Reading a nanobody interface on a Bro-N domain-containing protein

The starting design is a 115-residue nanobody that rests all three of its binding loops, the CDRs, against a Bro-N domain-containing protein from Microbacteriaceae. Residues are numbered sequentially along each chain, not by an antibody scheme.

Target sequence: MWPAWFPASCPPTDAVPASGVFYRLAANNPPVEEDFRSWMEEEMLGLRRRTWSVGRDCQASACSVFDDEAEVLRLREASGATRSRSVVSGDITGSGVMKHTPSGRNASHHSWWRPLNDTAWTRFA

Starting design: QVQLQESGGGLVQAGGSLRLSCAVSGINADLGILYWYRQAPGKQRELVAIIGVLGSTTYADSAKGRFTISRDNTKNTVYLQMDNLKPEDTAVYYCNARNLFGSYWGQGTQVTVSS

The two are predicted to dock like this:
């Protein structure tokens, strides 16, 4: 069951079942569910000004996670806004689908499409 | 429940202008992200413009420099100002809203640009 606001044809058909341990920045320690919002959710809630390329609504609907902790540590240090955040990790196995979506210096970036009422976020610490 | 109603379409000569409006009713506080799409006969529906909750805008290449999307949250309305219209802009134009509860479409308004 996917959130009602997912775009048509989202998640993509080439996404695979989510599995493995991933890293993410969280504003709260311990993390709360709002730490796992997608860019689409942040935009719809008016929480953050974000733009993405035309046709990228589906990727913007995913939660960004990384398979390399060093990459996340670098991201945390890149901006004053993120320096106080915690690096958290968790096993997303069995919750939704994922796809490796590297970009620029973010080689370990994955898109994680979280199902409606996902509880895998509670595994992050 | 949630209804989107487009208006402002019609027949216009090439080089002319039209302003489309889309009034949203039956929705609480947040309209979410607002979109304009168009569909010409025999073609797939294509994105024209996007406006975010905080006012950021994105345009398809075919619309840049000629079309302007805007929103008035006090009237729950999104607009598309279309200038320097060309025959290839002839299409049914649809508005779309996406919020946490789903995605909602209007019935469309016809724009016809004569040469």
């Amino acid at each position: 069951m996917w959130p009602a606001w997912f775009p048509a044809s989202c998640p993509p058909t080439d996404a695979v079942p989510a599995s493995g341990v991933f890293y993410r920045l969280a504003a709260n320690n311990p993390p709360v569910e709002e730490d796992f919002r997608s860019w689409m959710e942040e935009e719809m809630l008016g929480l953050r000004r974000r733009t993405w390329s035309v046709g990228r609504d589906c990727q913007a609907s995913a939660c960004s996670v990384f398979d390399d902790e060093a990459e996340v540590l670098r991201l945390r240090e890149a901006s004053g806004a993120t320096r106080s955040r915690s690096v958290v990790s968790g096993d997303i196995t069995g919750s939704g689908v994922m796809k490796h979506t590297p970009s620029g210096r973010n080689a370990s970036h994955h898109s994680w499409w979280r199902p409606l009422n996902d509880t895998a976020w509670t595994r992050f610490a | 429940q949630v209804q989107l109603q487009e208006s402002g379409g019609g027949l216009v000569q090439a080089g002319g202008s039209l302003r489309l409006s889309c009034a949203v009713s039956g929705i609480n506080a947040d309209l979410g992200i607002l979109y304009w799409y168009r569909q010409a006969p025999g073609k797939q529906r294509e994105l024209v413009a996007i406006i975010g909750v905080l006012g950021s805008t994105t345009y398809a290449d075919s619309a840049k420099g000629r079309f302007t999307i805007s929103r008035d949250n006090t009237k729950n309305t999104v607009y598309l100002q279309m200038d320097n219209l060309k025959p290839e802009d002839t299409a049914v134009y649809y508005c779309n809203a996406r919020n946490l509860f789903g995605s909602y479409w209007g019935q469309g308004t016809q724009v016809t640009v004569s040469s």

In CDR1, binder Ile33 lies against target Glu43, Met44 and Trp52, and binder Tyr35 hydrogen-bonds to target Asp57. CDR2 follows the end of a target helix into the loop from Gly46 to Arg49. In CDR3, binder Arg98 forms a salt bridge with target Asp57, and binder Leu100 meets target Met44 and Leu45. All structures and changes in binding described here are computed, not measured.

Trial 1 makes two CDR3 mutations, F101Y/S103N, which may render the binder more potent than the starting design, according to the prediction. Binder residue 101 only grazes target Ala4, with or without the hydroxyl. Ser103 also grazes it, whereas the longer Asn103 hydrogen-bonds to the backbone of target Phe6. That bond is a plausible contributor, but other contacts shift too, and this trial cannot separate the mutations. Both are carried forward as the working design.

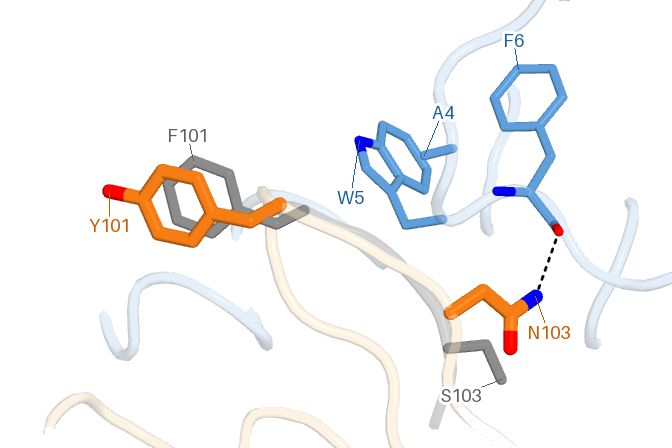
F101Y/S103N is shown near target Ala4, Trp5 and Phe6, with old side chains gray, new ones orange and target residues blue. Dashes in these pictures mark polar contacts in a single prediction; the text counts only contacts that most of the models share.

Trial 2 tests R98L, and the complex is predicted to hold together far less tightly than that of the working design. Binder Arg98 lies against target Trp5 and Pro7 while pairing its positive charge with Asp57. Leucine is shorter and uncharged, so it cannot keep that salt bridge, and the variant has no reliable placement on the target.

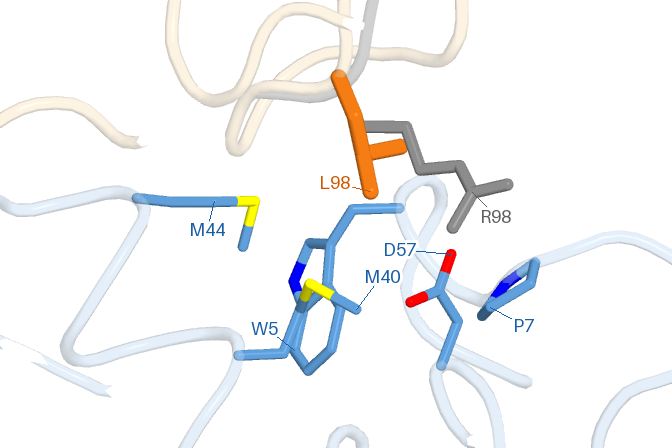
R98L is shown with target Trp5, Pro7 and Asp57.

Trial 3 is R98M. Should it be made, recognition of the target is expected to deteriorate sharply. Methionine mimics arginine's long, flexible stem, yet no convincing complex emerges. This suggests that a greasy chain beside target Trp5 and Pro7 cannot replace the pairing with Asp57.

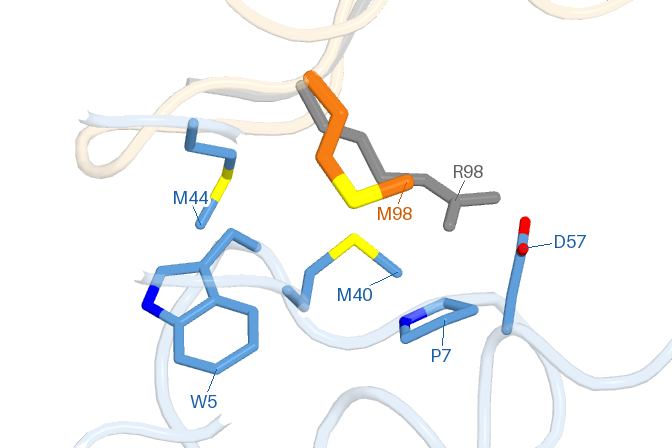
R98M appears among target Trp5, Pro7 and Asp57.

Trial 4 brings V53W to CDR2. Should it be adopted, the target is predicted to be held more weakly. Binder Val53 makes a backbone hydrogen bond to target Glu43 and nestles against Met44 and Gly46. Tryptophan may be too bulky for this helix end, although the variant's structure is too uncertain to show a clash.

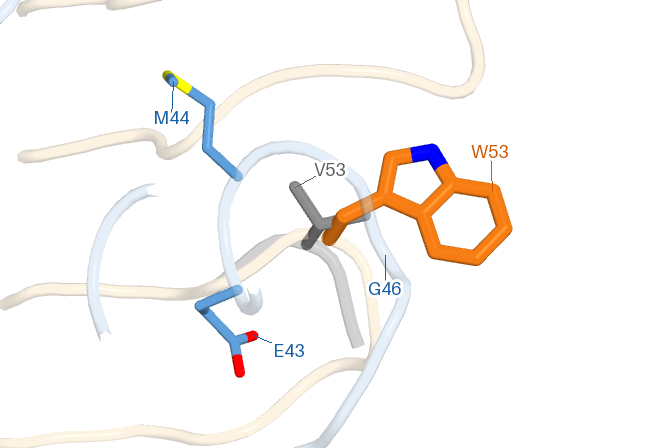
V53W is drawn beside target Glu43, Met44 and Gly46.

In trial 5, L54I/Y101F is predicted to render the binder far less potent. Binder Leu54 in CDR2 makes backbone hydrogen bonds to target Glu43 and Arg49 and leans on Gly46 and Arg49, while binder Tyr101 merely brushes target Ala4. The variant cannot be placed with confidence. Position 54 has more to lose, but the pair alone cannot assign blame.

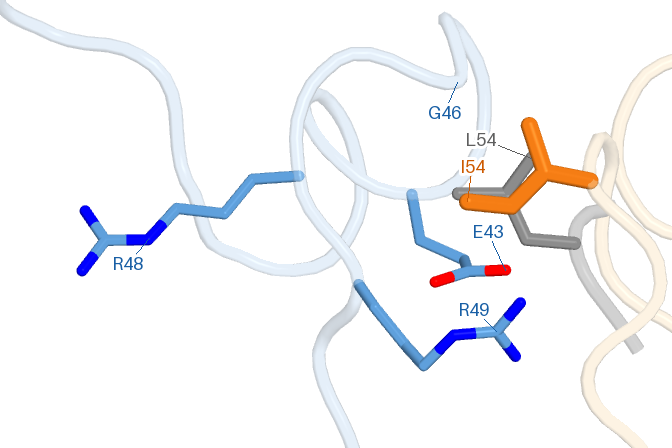
L54I is shown with target Glu43, Gly46, Arg48 and Arg49.

Trial 6 tests G102I in CDR3, and the modelled complex binds less tightly than the working design. Binder Gly102 only skims target Ala4 and Trp5, and the variant gives no dependable structure, so contacts do not explain the loss. A branched side chain may restrict a loop shape that glycine allows.

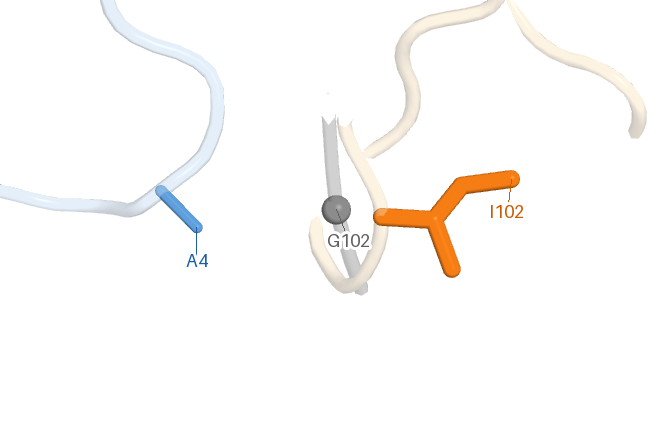
G102I appears beside target Ala4.

Trial 7 is R98W. Should it be made, predicted recognition deteriorates greatly. An indole ring could in principle stack against target Trp5 or Pro7, where the arginine rests, but it offers Asp57 no countercharge. No trustworthy arrangement is found, so extra surface seems a poor substitute for the salt bridge.

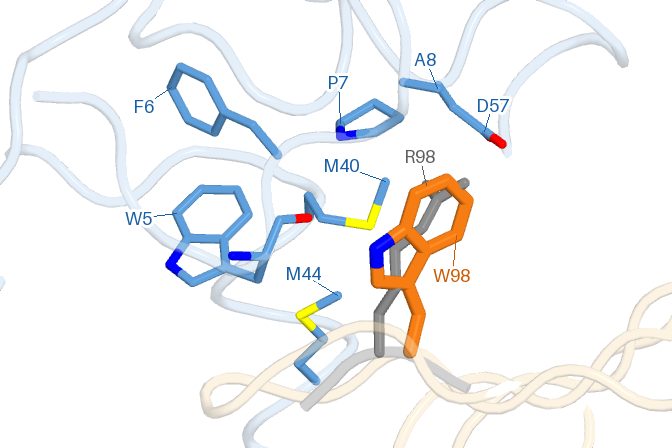
R98W is shown with target residues including Trp5, Pro7, Met44 and Asp57.

Trial 8 is V53P. Should it be adopted, the target is expected to be held more weakly. Proline is close to valine in size, but it lacks a backbone NH and restricts the chain's angles. Either could disturb the backbone hydrogen bond from binder Val53 to target Glu43, though the variant's placement is unresolved.

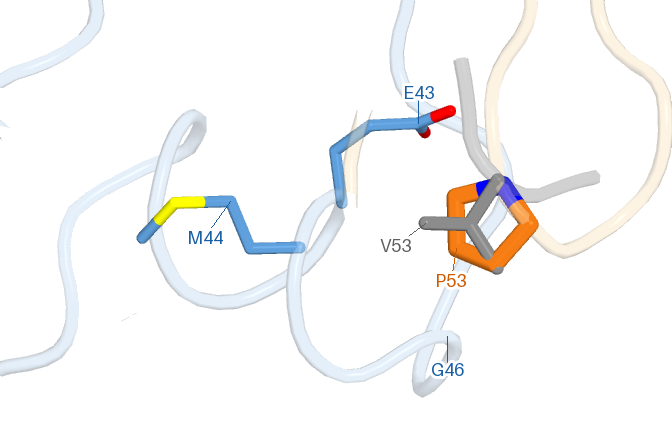
V53P is drawn with target Glu43, Met44 and Gly46.

In trial 9, T58M in CDR2 may leave the binder about as potent as the working design, by the prediction. Binder Thr58 hydrogen-bonds to the backbone of target Trp52 and touches Ser53. Methionine instead lies along target Thr51 and Trp52. Elsewhere, binder Asn103 loses its bond to target Phe6, and binder Tyr35 its packing against target Asp57. New packing appears to offset these losses, and Thr58 stays.

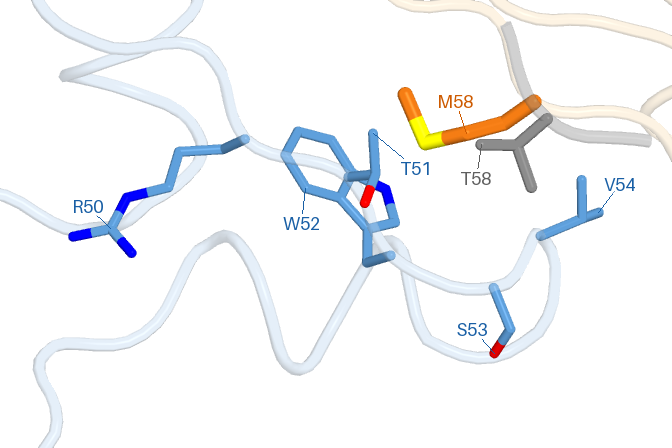
T58M is shown along target Arg50 through Val54.

Trial 10 tests L54I alone, and the complex is predicted to be far less tight. Isoleucine has the same atoms as leucine but branches nearer the backbone, which may disturb the backbone hydrogen bonds to target Glu43 and Arg49. No reliable structure confirms this. The mutation is, however, enough to give a loss like that in trial 5 without Y101F.

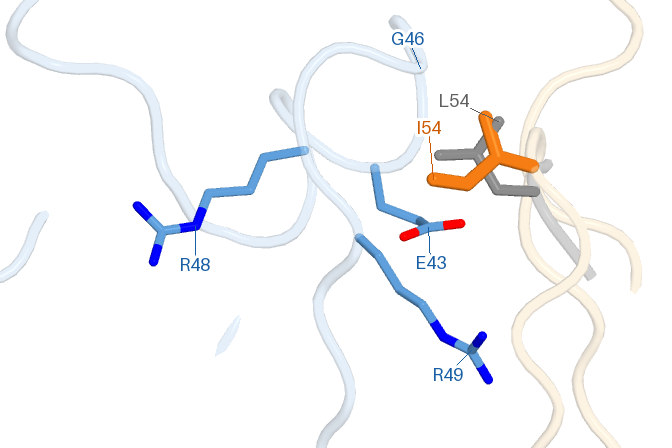
L54I appears beside target Glu43, Gly46, Arg48 and Arg49.

Trial 11 is G102K/N103S. Should both be made, recognition is expected to continue essentially unaltered. Binder Lys102 finds no lasting partner, and Ser103 trades the bond to target Phe6 for a faint touch on Ala4. Meanwhile binder Leu100 gains contact with target Met44, which may compensate. Position 102 evidently can accept a side chain in this pairing, but neither mutation is kept.

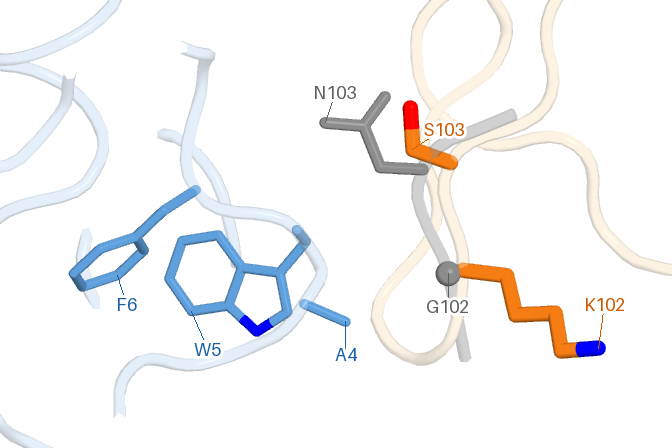
G102K/N103S is shown near target Ala4, Trp5 and Phe6.

Trial 12 is L100I in CDR3. Should it be adopted, the target is predicted to be held more tightly. In the working design, binder Leu100 reaches only target Leu45, whereas isoleucine covers both Met44 and Leu45. Moving the branch seems to fit this hydrophobic helix surface better, even though binder Leu54 slips off target Gly46. L100I joins F101Y/S103N in the working design.

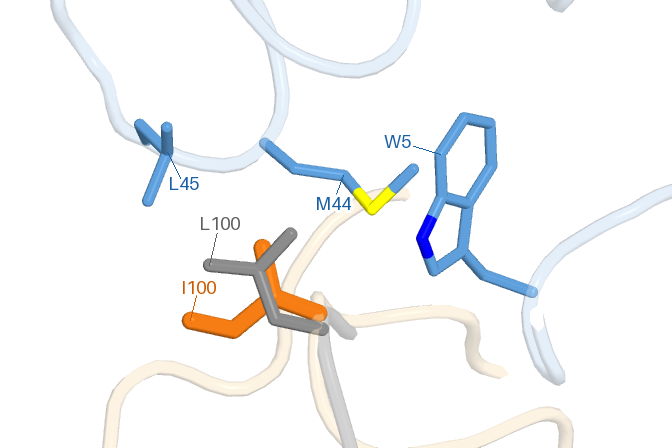
L100I is drawn with target Trp5, Met44 and Leu45.

In trial 13, N103S alone is predicted to render the binder less potent than the updated working design. Serine again gives up the bond to the backbone of target Phe6. Binder Thr58 also loses its bond to target Trp52, and gains at binder Leu54 and Arg98 apparently fall short of compensating. This supports a contribution from Asn103, which the accompanying G102K or the different residue at 100 may have masked in trial 11.

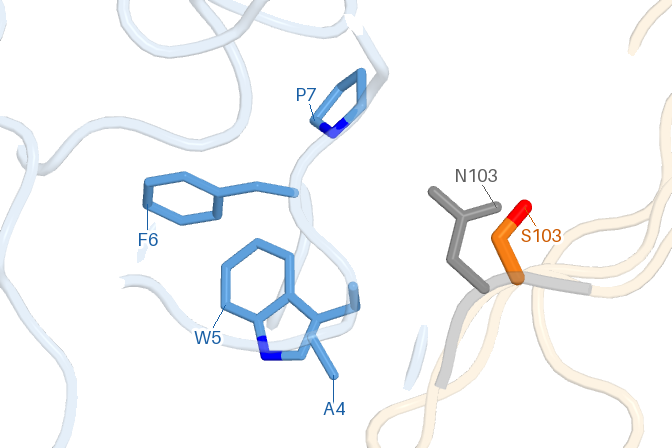
N103S appears alongside target Ala4 through Pro7.

Trial 14 tests I33M in CDR1, and the computed complex binds far less tightly. Methionine keeps isoleucine's contacts with target Glu43, Met44 and Trp52 and even adds Met40. However, binder Leu47 loses target Asp57, and binder Ile50 and Ala60 lose target Val54. The longer chain may prop open the neighbouring surface, so a local gain has to be read against the whole interface.

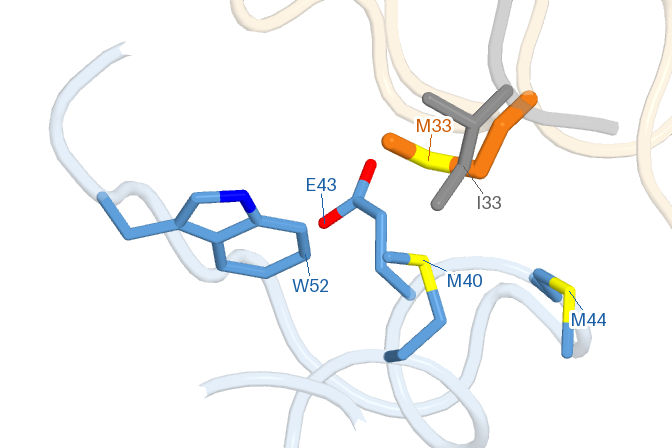
I33M is shown among target Met40, Glu43, Met44 and Trp52.

Trial 15 is N103L. Should it be made, recognition is predicted to deteriorate severely. Leucine resembles asparagine in shape but has no amide to bond with the backbone of target Phe6, and it only brushes Ala4 and Phe6. Binder Ile33, Tyr35 and Leu47 also lose packing, which may explain why the cost exceeds that of serine.

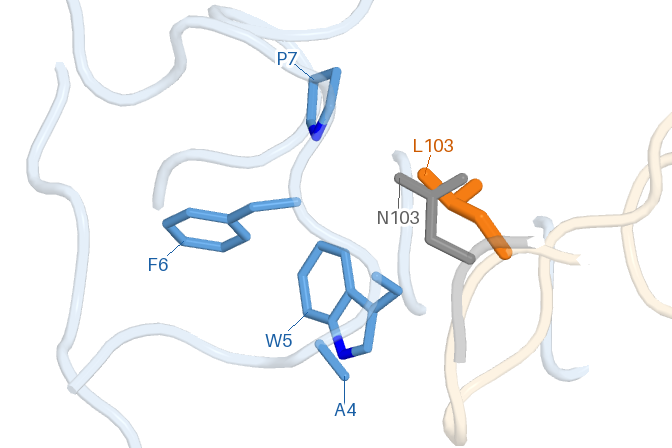
N103L is drawn beside target Ala4 through Pro7.

Trial 16 is R98K. Should it be adopted, the target is expected to be held far more weakly. Binder Arg98 now rests on target Pro7 and still pairs with Asp57. Lysine keeps the charge, yet yields no well-defined complex. Taken with the other replacements here, this points to a need for arginine's reach and flat, hydrogen-bonding guanidinium group.

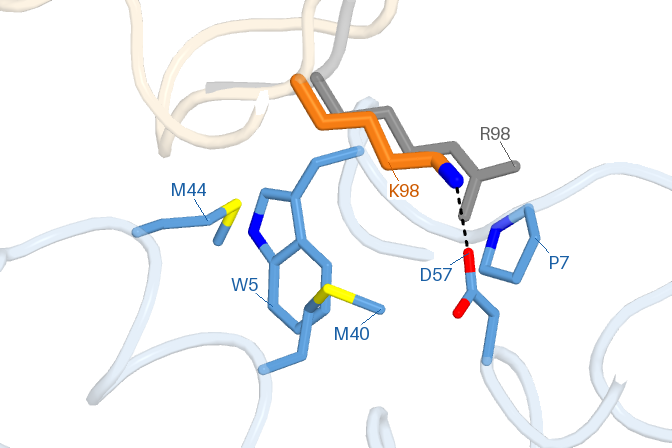
R98K is shown with target Trp5, Pro7 and Asp57.

In trial 17, Y35R in CDR1 may render the binder far less potent, the prediction indicates. Binder Tyr35 both hydrogen-bonds to target Asp57 and presses against it. Arginine looks like a natural partner for that acid, but binder Arg98 already pairs with it. A second positive charge may crowd the site while sacrificing the ring, though no dependable structure shows this.

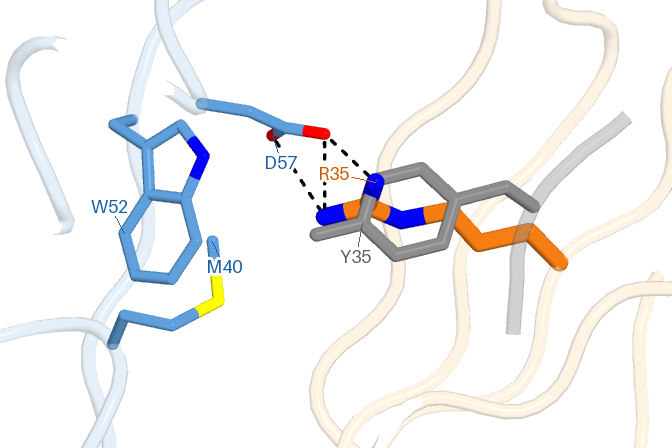
Y35R appears with target Met40, Trp52 and Asp57.

Trial 18 tests L54F, and the complex is predicted to bind far more tightly than the working design. At this stage binder Leu54 contacts only target Arg49. Phenylalanine spreads across target Glu43, Gly46, Arg48 and Arg49, and the backbone hydrogen bonds to Glu43 and Arg49 return, although binder Ala60 loses target Val54. A flat ring plausibly suits the exposed glycine and long arginine side chains, and unlike isoleucine it has no branch next to the backbone. L54F is kept.

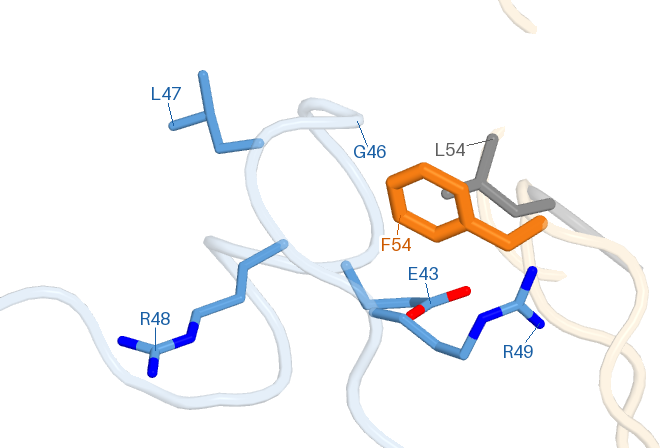
L54F is drawn with target Glu43 and Gly46 through Arg49.

The best design overall is therefore L54F/L100I/F101Y/S103N. It is predicted to bind far better than the starting design, and its interface is modelled with confidence.

Final design: QVQLQESGGGLVQAGGSLRLSCAVSGINADLGILYWYRQAPGKQRELVAIIGVFGSTTYADSAKGRFTISRDNTKNTVYLQMDNLKPEDTAVYYCNARNIYGNYWGQGTQVTVSS

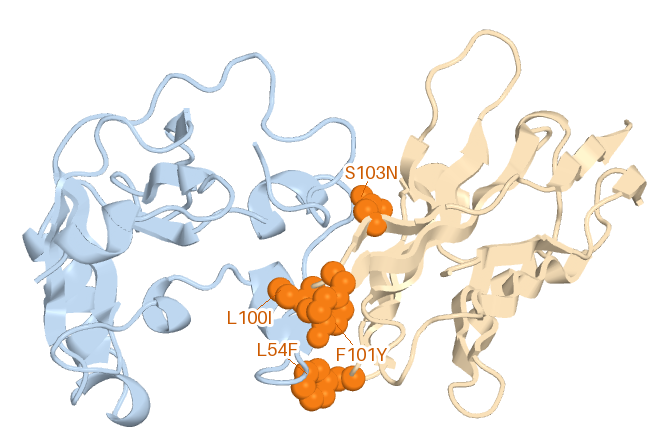
The final complex is shown with the target pale blue, the binder pale orange and side chains that differ from the start as orange spheres.

The predictions favor a binder that meets target Asp57 with arginine at 98 and tyrosine at 35. Around that polar anchor they favor closely fitted hydrophobic side chains: isoleucine at 33 and valine at 53 against target Glu43 and Met44, isoleucine at 100 against target Trp5, Met44 and Leu45, and phenylalanine at 54 across the target loop from Gly46 to Arg49. Asparagine at 103 supplies an amide for the backbone of target Phe6. Binder position 58 tolerates methionine, and no trial isolates a benefit from Tyr101.

The predictions disfavor every tested replacement of binder Arg98, even lysine, as well as a second arginine at 35. They also argue against isoleucine at 54 or 102, tryptophan or proline at 53, methionine at 33, and leucine or a lone return to serine at 103. In these models the target rewards precise side-chain shape and hydrogen-bond geometry, so even a conservative substitution deserves a check.